# Mutating a minibinder against a putative phage protein

How does a binder cover an oily patch of protein surface while also satisfying the charged and polar groups around it? That is the problem posed by this site on a putative phage protein from Hyphomicrobiales. Its helices expose leucines, alanines and aromatic rings alongside carboxylates and amides, which give up their water at a cost unless they find new partners.

Target sequence, possibly one domain of the protein: MSAVTLALAKAHMNIDGTADDELIQLYIDAAETFVGNYIGKPLADLDPMPDDLKLAVLKLVAFYYEQREAVAFGITMQIAPYGVTSIANSYRENWFGEDGE

Starting binder, 82 residues: SDQYIAIILLQPLVQDLQRGMTKKDAKRQDNMLTMMMRLFKKRGHKHAKEIIDILKEIKSKLGKGELSADIVIAYMERLAAL

A model of the two together, with the target as the first chain:
């Protein structure tokens, strides 16, 4: 079960209608996969998912939704928008056990 | 414009293939491809058939274990050229 719900994402983006519900759900799924790959651990393994990681996922969904028209113009997308990676970095496992932790 | 949505949604598949795709990852991506085809068919926008046909090819190769990150990137380039 996804910790970021369709209702929460719609509230975050202030969306009232249902026309884009299926699209937004796919963006949620993609964003959770991206953040999980970024931190090296599936988000489903976090119980509970920390609120700042939820916010990072919500920010990424909003970014996808706002840029759905032209973001991927001929180029591989790598967008980790400002604020998403800053939150996610504190959860990256590849830095555990180092002095800079 | 739906071709760009498809490109966005295919990015995690490229990540999974580059990292090394588990059986669980492959099932998740197969389900995602099915849901994408349903979405684009229901939306009925320009190029829907071409997008769906490309997704069918990706899904077929995924199921046969014949998919690589470079192959998906080539499909994403085909999508961008629509």
């Amino acid at each position: 079960m996804s910790a970021v719900t369709l209702a929460l994402a719609k509230a975050h983006m202030n969306i009232d209608g249902t026309a884009d519900d299926e699209l937004i759900q796919l963006y949620i799924d993609a964003a959770e996969t991206f953040v999980g790959n970024y931190i090296g651990k599936p988000l489903a393994d976090l119980d509970p998912m920390p609120d700042d990681l939820k916010l990072a996922v919500l920010k990424l969904v909003a970014f996808y939704y706002e840029q759905r028209e032209a973001v991927a113009f001929g180029i591989t997308m790598q967008i980790a928008p400002y604020g998403v990676t800053s939150i996610a970095n504190s959860y990256r496992e590849n830095w555990f056990g180092e002095d800079g932790e | 414009s739906d071709q760009y949505i498809a490109i966005i949604l295919l990015q995690p598949l490229v990540q999974d293939l580059q990292r090394g795709m588990t059986k669980k990852d492959a099932k998740r991506q197969d389900n995602m491809l099915t849901m994408m085809m349903r979405l684009f068919k229901k939306r009925g926008h320009k190029h829907a058939k071409e997008i769906i046909d490309i997704l069918k090819e990706i899904k077929s190769k995924l199921g046969k274990g014949e998919l690589s990150a470079d192959i998906v990137i080539a499909y994403m380039e085909r999508l961008a050229a629509l």

All structures and outcomes described here are predicted by a model, and none is an experimental measurement.

In the starting complex, the binder's first helix lays Ile5, Ile8 and Leu9 over a patch formed by target Leu23, Leu26, Tyr27 and Tyr64. Further along, binder Pro12 meets target Ala30 and Thr33, and binder Gln15 reaches target Phe34 and Asn37. The second helix adds Met32 and Leu39 against target Leu26, and Lys42 in a salt bridge with target Glu22.

Each round makes one mutation in the parent, the best design so far. A mutation is carried forward only if the variant ranks higher than that parent.

1. Asn31Glu ranks lower than the parent. Asn31, on the binder's second helix, has no lasting contact with the target, yet the glutamate variant cannot be placed on the target with confidence. Extra negative charge may be unwelcome near an acidic surface, but the contacts offer no direct explanation.

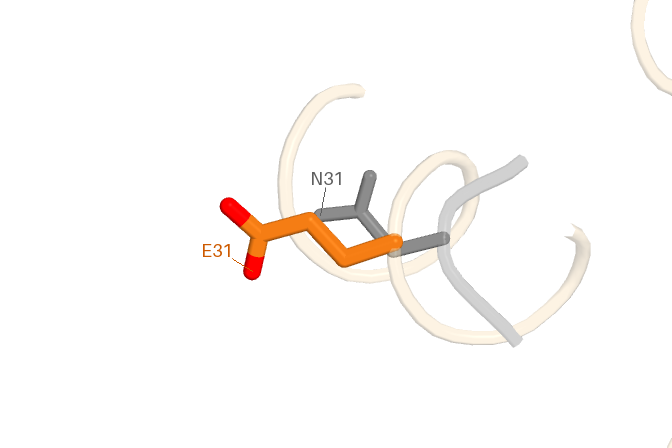
Asn31Glu, with the old side chain in gray and the new one in orange; target residues are blue in the close-ups, but none is near enough to appear here. Each close-up shows one of several predicted models, with close polar atoms joined by dashes; the discussion ignores those that don't recur across predictions.

2. With Pro12Leu, computed binding goes down. The proline sits in the first helix against target Ala30 and Thr33, whereas the leucine variant has no reliable binding mode. Leucine is normally the better helix former, so the likely trouble is fitting its longer side chain where the compact ring lies.

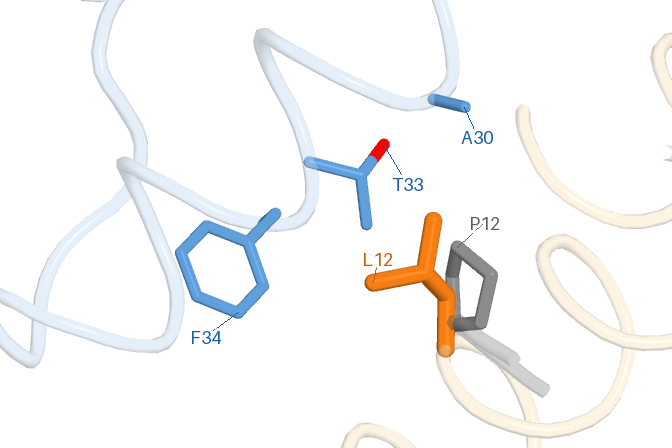
Pro12Leu beside target Ala30, Thr33 and Phe34.

3. Gln15Tyr is predicted to be damaging. The glutamine rests against target Phe34 and Asn37 and hydrogen-bonds to the latter. With tyrosine, the binder's placement becomes uncertain. A rigid ring probably cannot put its hydroxyl where the flexible glutamine puts its amide.

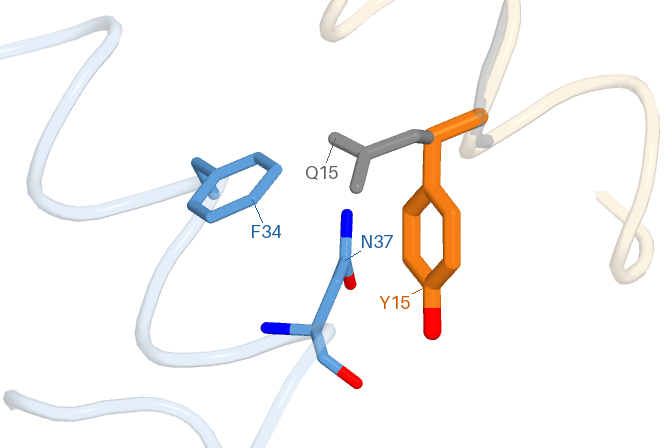
Gln15Tyr laid onto the parent's pose, with target Phe34 and Asn37.

4. His47Asn ranks higher and becomes the parent. Neither side chain at this binder loop position makes steady contact with the target. Elsewhere, binder Gln15 gains a hydrogen bond to the backbone of target Phe34. The effect appears indirect, and the contacts do not show how the loop brings it about.

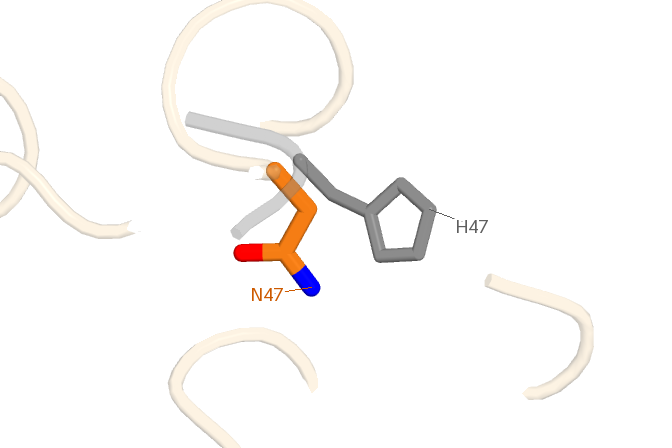
His47Asn, with no target residue close enough to be drawn.

5. Ser1Gln lowers computed binding. The serine at the binder's amino terminus only grazes target Arg68, and the longer glutamine brushes both Arg68 and Glu69 without settling against either. The extra reach yields no firm interaction, though such faint contacts leave the decline unexplained.

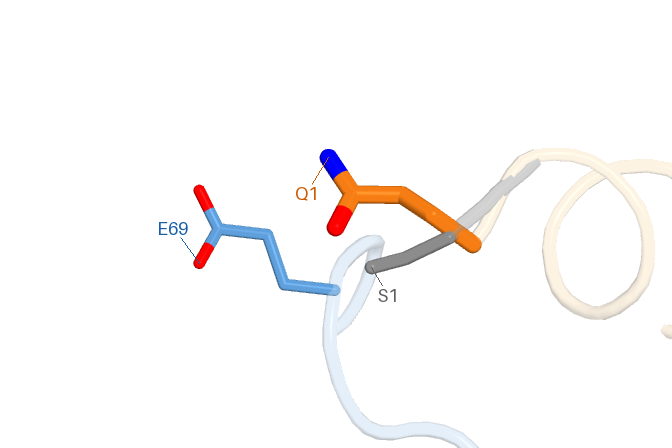
Ser1Gln near target Glu69.

6. Pro12Tyr ranks far lower. Proline's fit against target Ala30 and Thr33 gives way to a complex with no dependable arrangement. Together with the leucine result, this suggests a space with little room to spare, in which the bulkier replacement costs more.

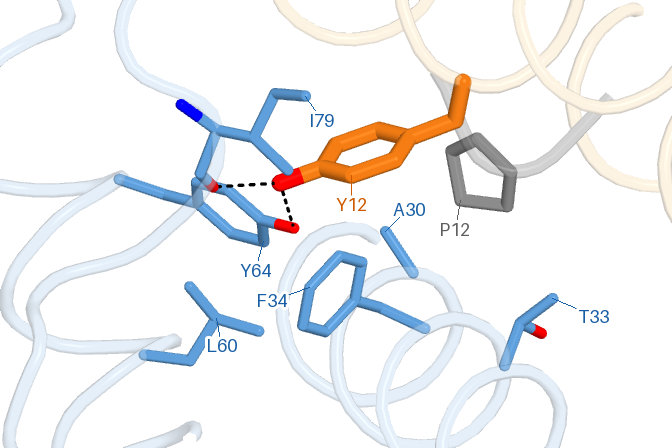
Pro12Tyr among target Ala30, Thr33, Phe34, Leu60, Tyr64 and Ile79.

7. Computed binding falls with Arg19Tyr. The arginine, on the first helix, only skims target Asn37 in the parent. Tyrosine makes fuller contact there, but binder Tyr4, at the other end of the helix, loses its contact with target Val71. Closer local packing need not improve the whole complex, and removing the positive charge may also matter.

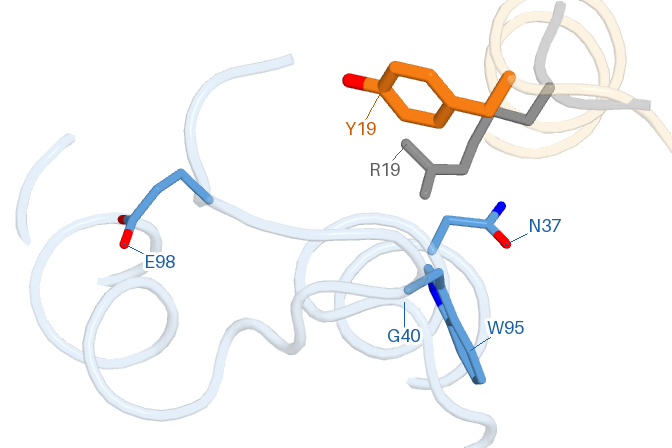
Arg19Tyr with target Asn37, Gly40, Trp95 and Glu98.

8. Met76Tyr is predicted to be severely damaging. This methionine belongs to the binder's fourth helix and makes only glancing contact with target Ile75. The tyrosine variant finds no convincing position on the target. A stiff ring may disturb packing that a pliable methionine accommodates, although so light a contact cannot by itself explain the size of the loss.

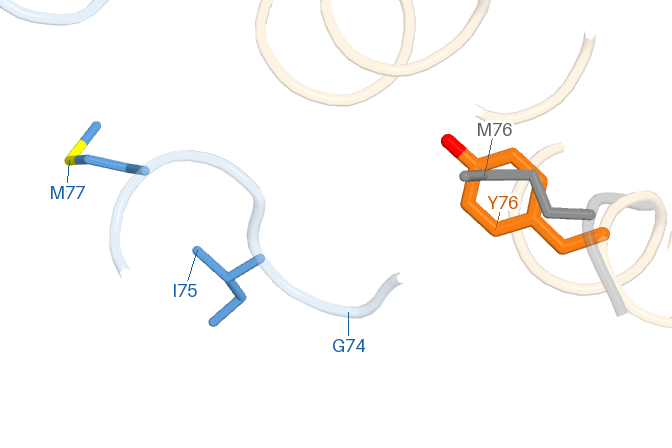
Met76Tyr next to target Gly74, Ile75 and Met77.

9. Asp16Arg sends computed binding sharply down. Aspartate, on the first helix, hydrogen-bonds to target Asn37, and with arginine the complex is no longer predicted with confidence. The mutation reverses the charge and replaces a short hydrogen-bond acceptor with a long donor, either of which could be responsible.

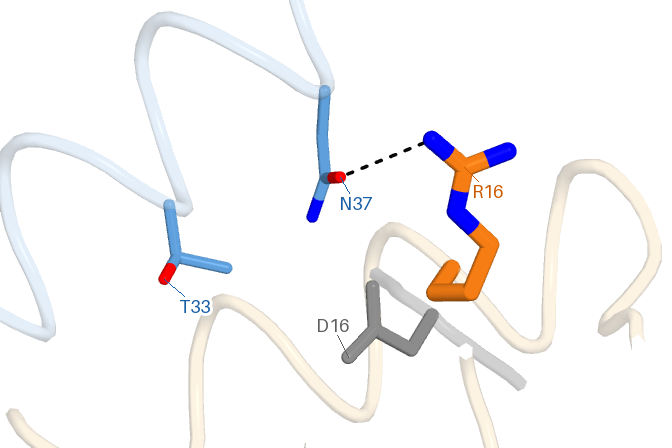
Asp16Arg facing target Thr33 and Asn37.

10. Gln15His ranks far below the parent. The parent's glutamine lies against target Phe34 and Asn37, hydrogen-bonding to the Phe34 backbone as well as to Asn37. Histidine leaves the binding mode unresolved. It can form hydrogen bonds too, so the problem is plausibly the shape of its ring and where that ring holds its nitrogens.

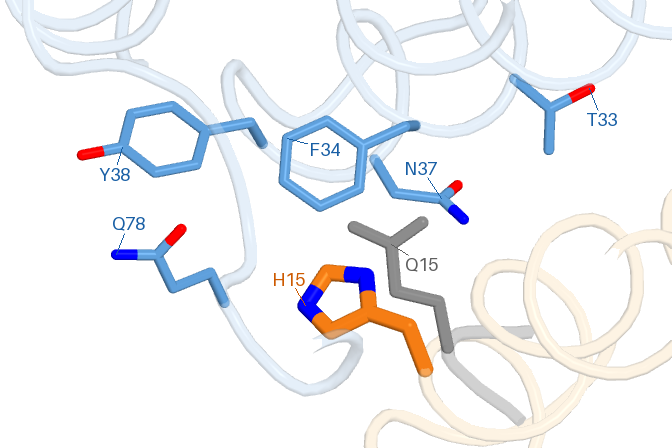
Gln15His with target Thr33, Phe34, Asn37, Tyr38 and Gln78.

11. For Gln15Phe, the prediction is strongly damaging. Phenylalanine's side chain cannot reproduce glutamine's hydrogen bonds to target Asn37 and the Phe34 backbone, and no trustworthy placement emerges. Having an aromatic neighbor on the target does not seem enough to make this a site for a ring.

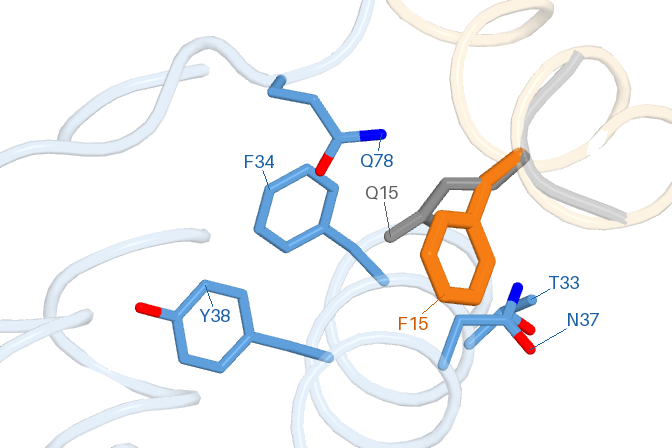
Gln15Phe laid onto the parent's pose, with target Thr33, Phe34, Asn37, Tyr38 and Gln78.

12. With Met35Arg, computed binding goes up, and the mutation joins His47Asn in the parent. Methionine, on the second helix, makes only marginal contact with target Glu22 and Leu26. Arginine lies against Leu26 and forms a salt bridge with target Asp29. It probably suits this boundary because its hydrocarbon stem can cover the leucine while its charged tip meets the carboxylate. The first helix also gains contacts: binder Ile7 and Ile8 with target Ala72, and binder Gln11 with target Phe34. Binder Tyr4 loses target Val71, as in round 7, so that loss alone does not decide an outcome.

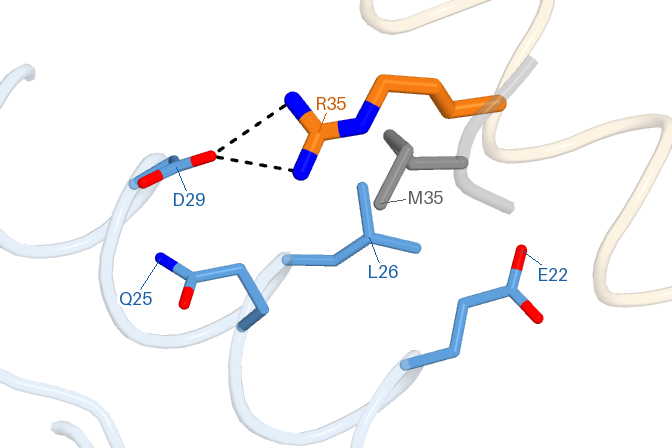
Met35Arg alongside target Glu22, Gln25, Leu26 and Asp29.

13. Arg19Asp ranks much lower. Both side chains only just reach target Asn37, but the binder shifts, and its Tyr4 comes away from target Arg68, Glu69 and Ala72. Both replacements tried here remove a positive charge. Aspartate also puts a negative one about a helical turn from binder Asp16, which may be why its penalty is larger.

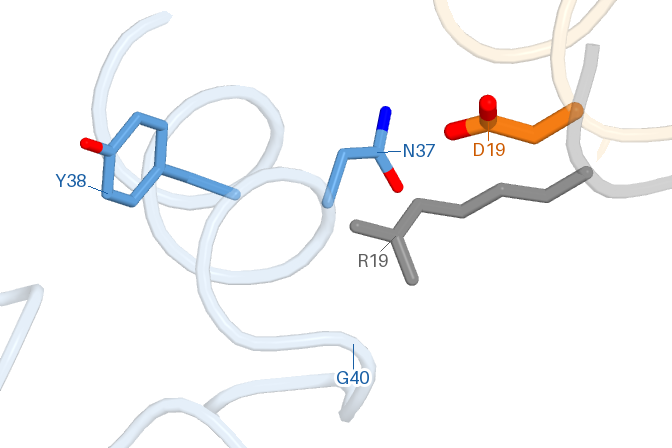
Arg19Asp near target Asn37, Tyr38 and Gly40.

14. Gln15Pro brings a steep drop in computed binding. Proline loses glutamine's hydrogen bonds and retains only a faint touch on target Asn37. The binder moves, separating its Tyr4, Ile5 and Ile7 from target Arg68, Tyr27 and Ala72, respectively. A new hydrogen bond from binder Arg28 to target Thr33 does not compensate. Proline lacks a backbone NH, and adding one so near Pro12 may distort the helix.

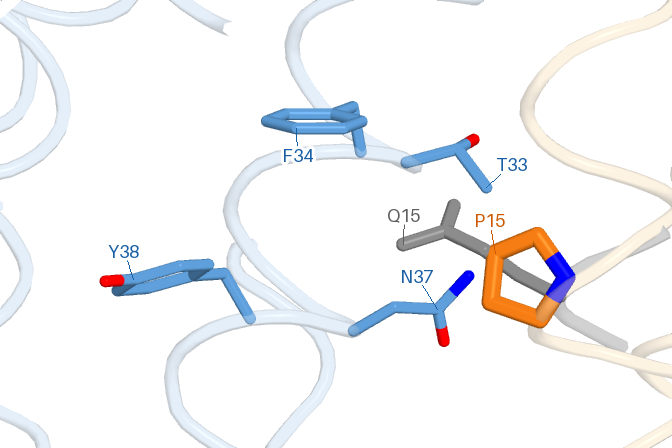
Gln15Pro beside target Thr33, Phe34, Asn37 and Tyr38.

15. Ile7Val is predicted to be damaging. Isoleucine, on the first helix, nestles against target Ala72 and Ile75, while valine, one carbon smaller, keeps no stable contact. Binder Ile8 also loses target Val71 and Ala72, and binder Tyr4 trades Ala72 for Val71. Isoleucine's extra reach appears to help seat this whole stretch on the hydrophobic surface.

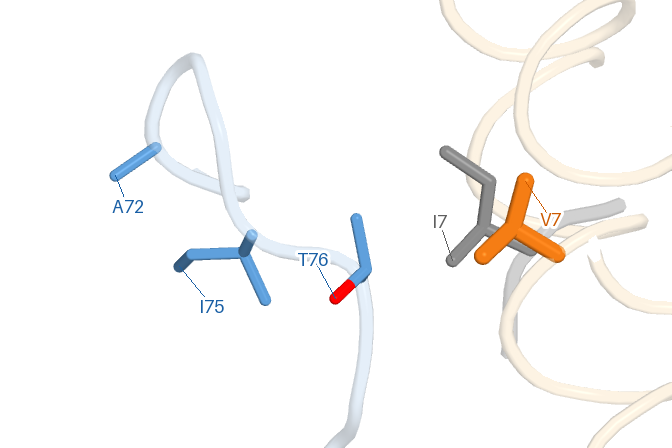
Ile7Val with target Ala72, Ile75 and Thr76.

16. Gln15Phe, now made in the parent carrying Arg35, ranks far lower. This time the contacts can be read: the ring lies against target Phe34, Asn37 and Tyr38, with glutamine's hydrogen bonds gone. Binder Ile8 picks up target Gln67, but binder Tyr4 loses target Arg68 and Glu69, and binder Ile5 loses target Tyr27. The ring seems to be accommodated at the expense of both polar pairing and packing further along the helix.

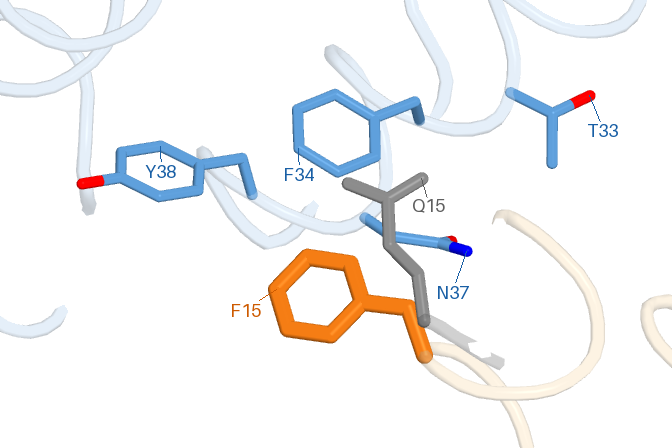
Gln15Phe among target Thr33, Phe34, Asn37 and Tyr38.

17. Gln15Thr is predicted to be advantageous and is kept in the parent. Threonine still sits against target Phe34 and Asn37 and still hydrogen-bonds to Asn37, although the bond to the Phe34 backbone disappears. Unlike the aromatic residues and proline, it is both compact and polar. It may gain over glutamine by doing a similar job with less flexibility to give up.

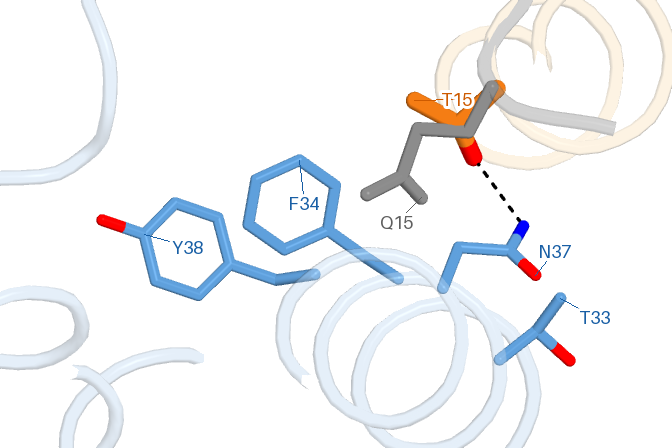
Gln15Thr with target Thr33, Phe34, Asn37 and Tyr38.

18. After Asp16Asn, computed binding goes down. Asparagine preserves the hydrogen bond to target Asn37, yet binder Tyr4, Ile7 and Ile8 lose their respective contacts with target Arg68, Thr76 and Ala72. Since the shape hardly changes, and arginine also ranks lower here, the negative charge itself probably contributes.

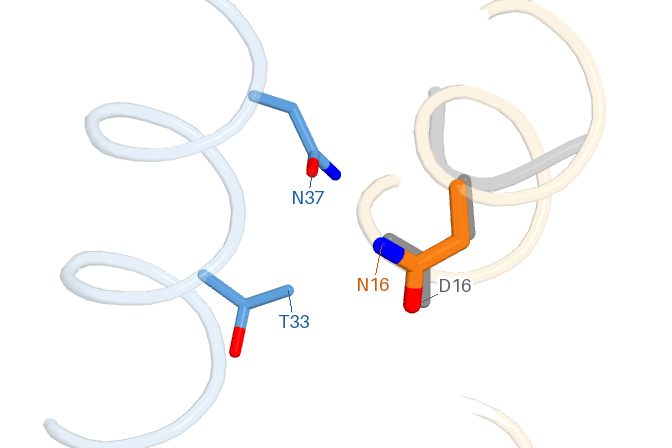
Asp16Asn facing target Thr33 and Asn37.

The best design carries Gln15Thr, Met35Arg and His47Asn. It ranks far higher than the starting binder, and its interface is predicted with confidence.

Final sequence: SDQYIAIILLQPLVTDLQRGMTKKDAKRQDNMLTRMMRLFKKRGHKNAKEIIDILKEIKSKLGKGELSADIVIAYMERLAAL

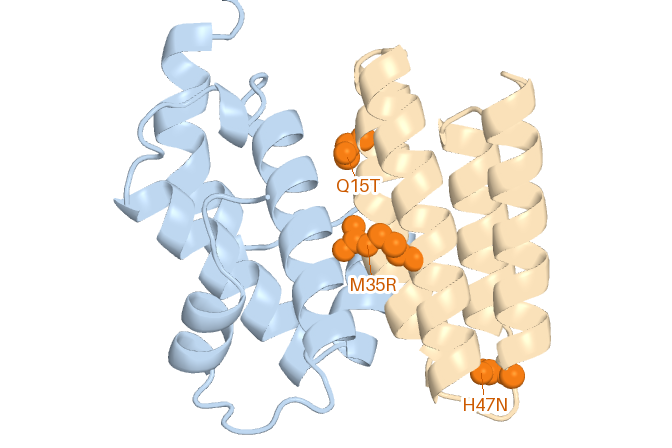
The whole final complex, with the target in pale blue, the binder in pale orange and the side chains that differ from the start as orange spheres.

For this target, the predictions favor a hydrophobic face built mainly from two binder helices. Ile5, Leu9, Met32 and Leu39 cover the region around target Leu23, Leu26 and Tyr27, while Tyr4, Ile7 and Ile8 meet the target helix running through Arg68, Ala72 and Ile75. Binder Gln11 and Met76 also lean on target Ile75. Fit matters where it has been probed: isoleucine is preferred to valine at position 7, compact proline to larger residues at 12, and methionine to tyrosine at 76.

Around that face, the predictions favor matched polar partners. Positive side chains at binder positions 35 and 42 pair with target Asp29 and Glu22. Target Asn37 hydrogen-bonds with a small hydroxyl-bearing residue at 15, a carboxylate at 16 and, in the final complex, an arginine at 19. Away from the interface, asparagine is favored over histidine at 47 for reasons that remain unclear. The changes to avoid in the binder, on these predictions, are added bulk at 12 or 76, aromatic rings or proline at 15, a shorter side chain at 7, and removal or reversal of the charges at 16 and 19.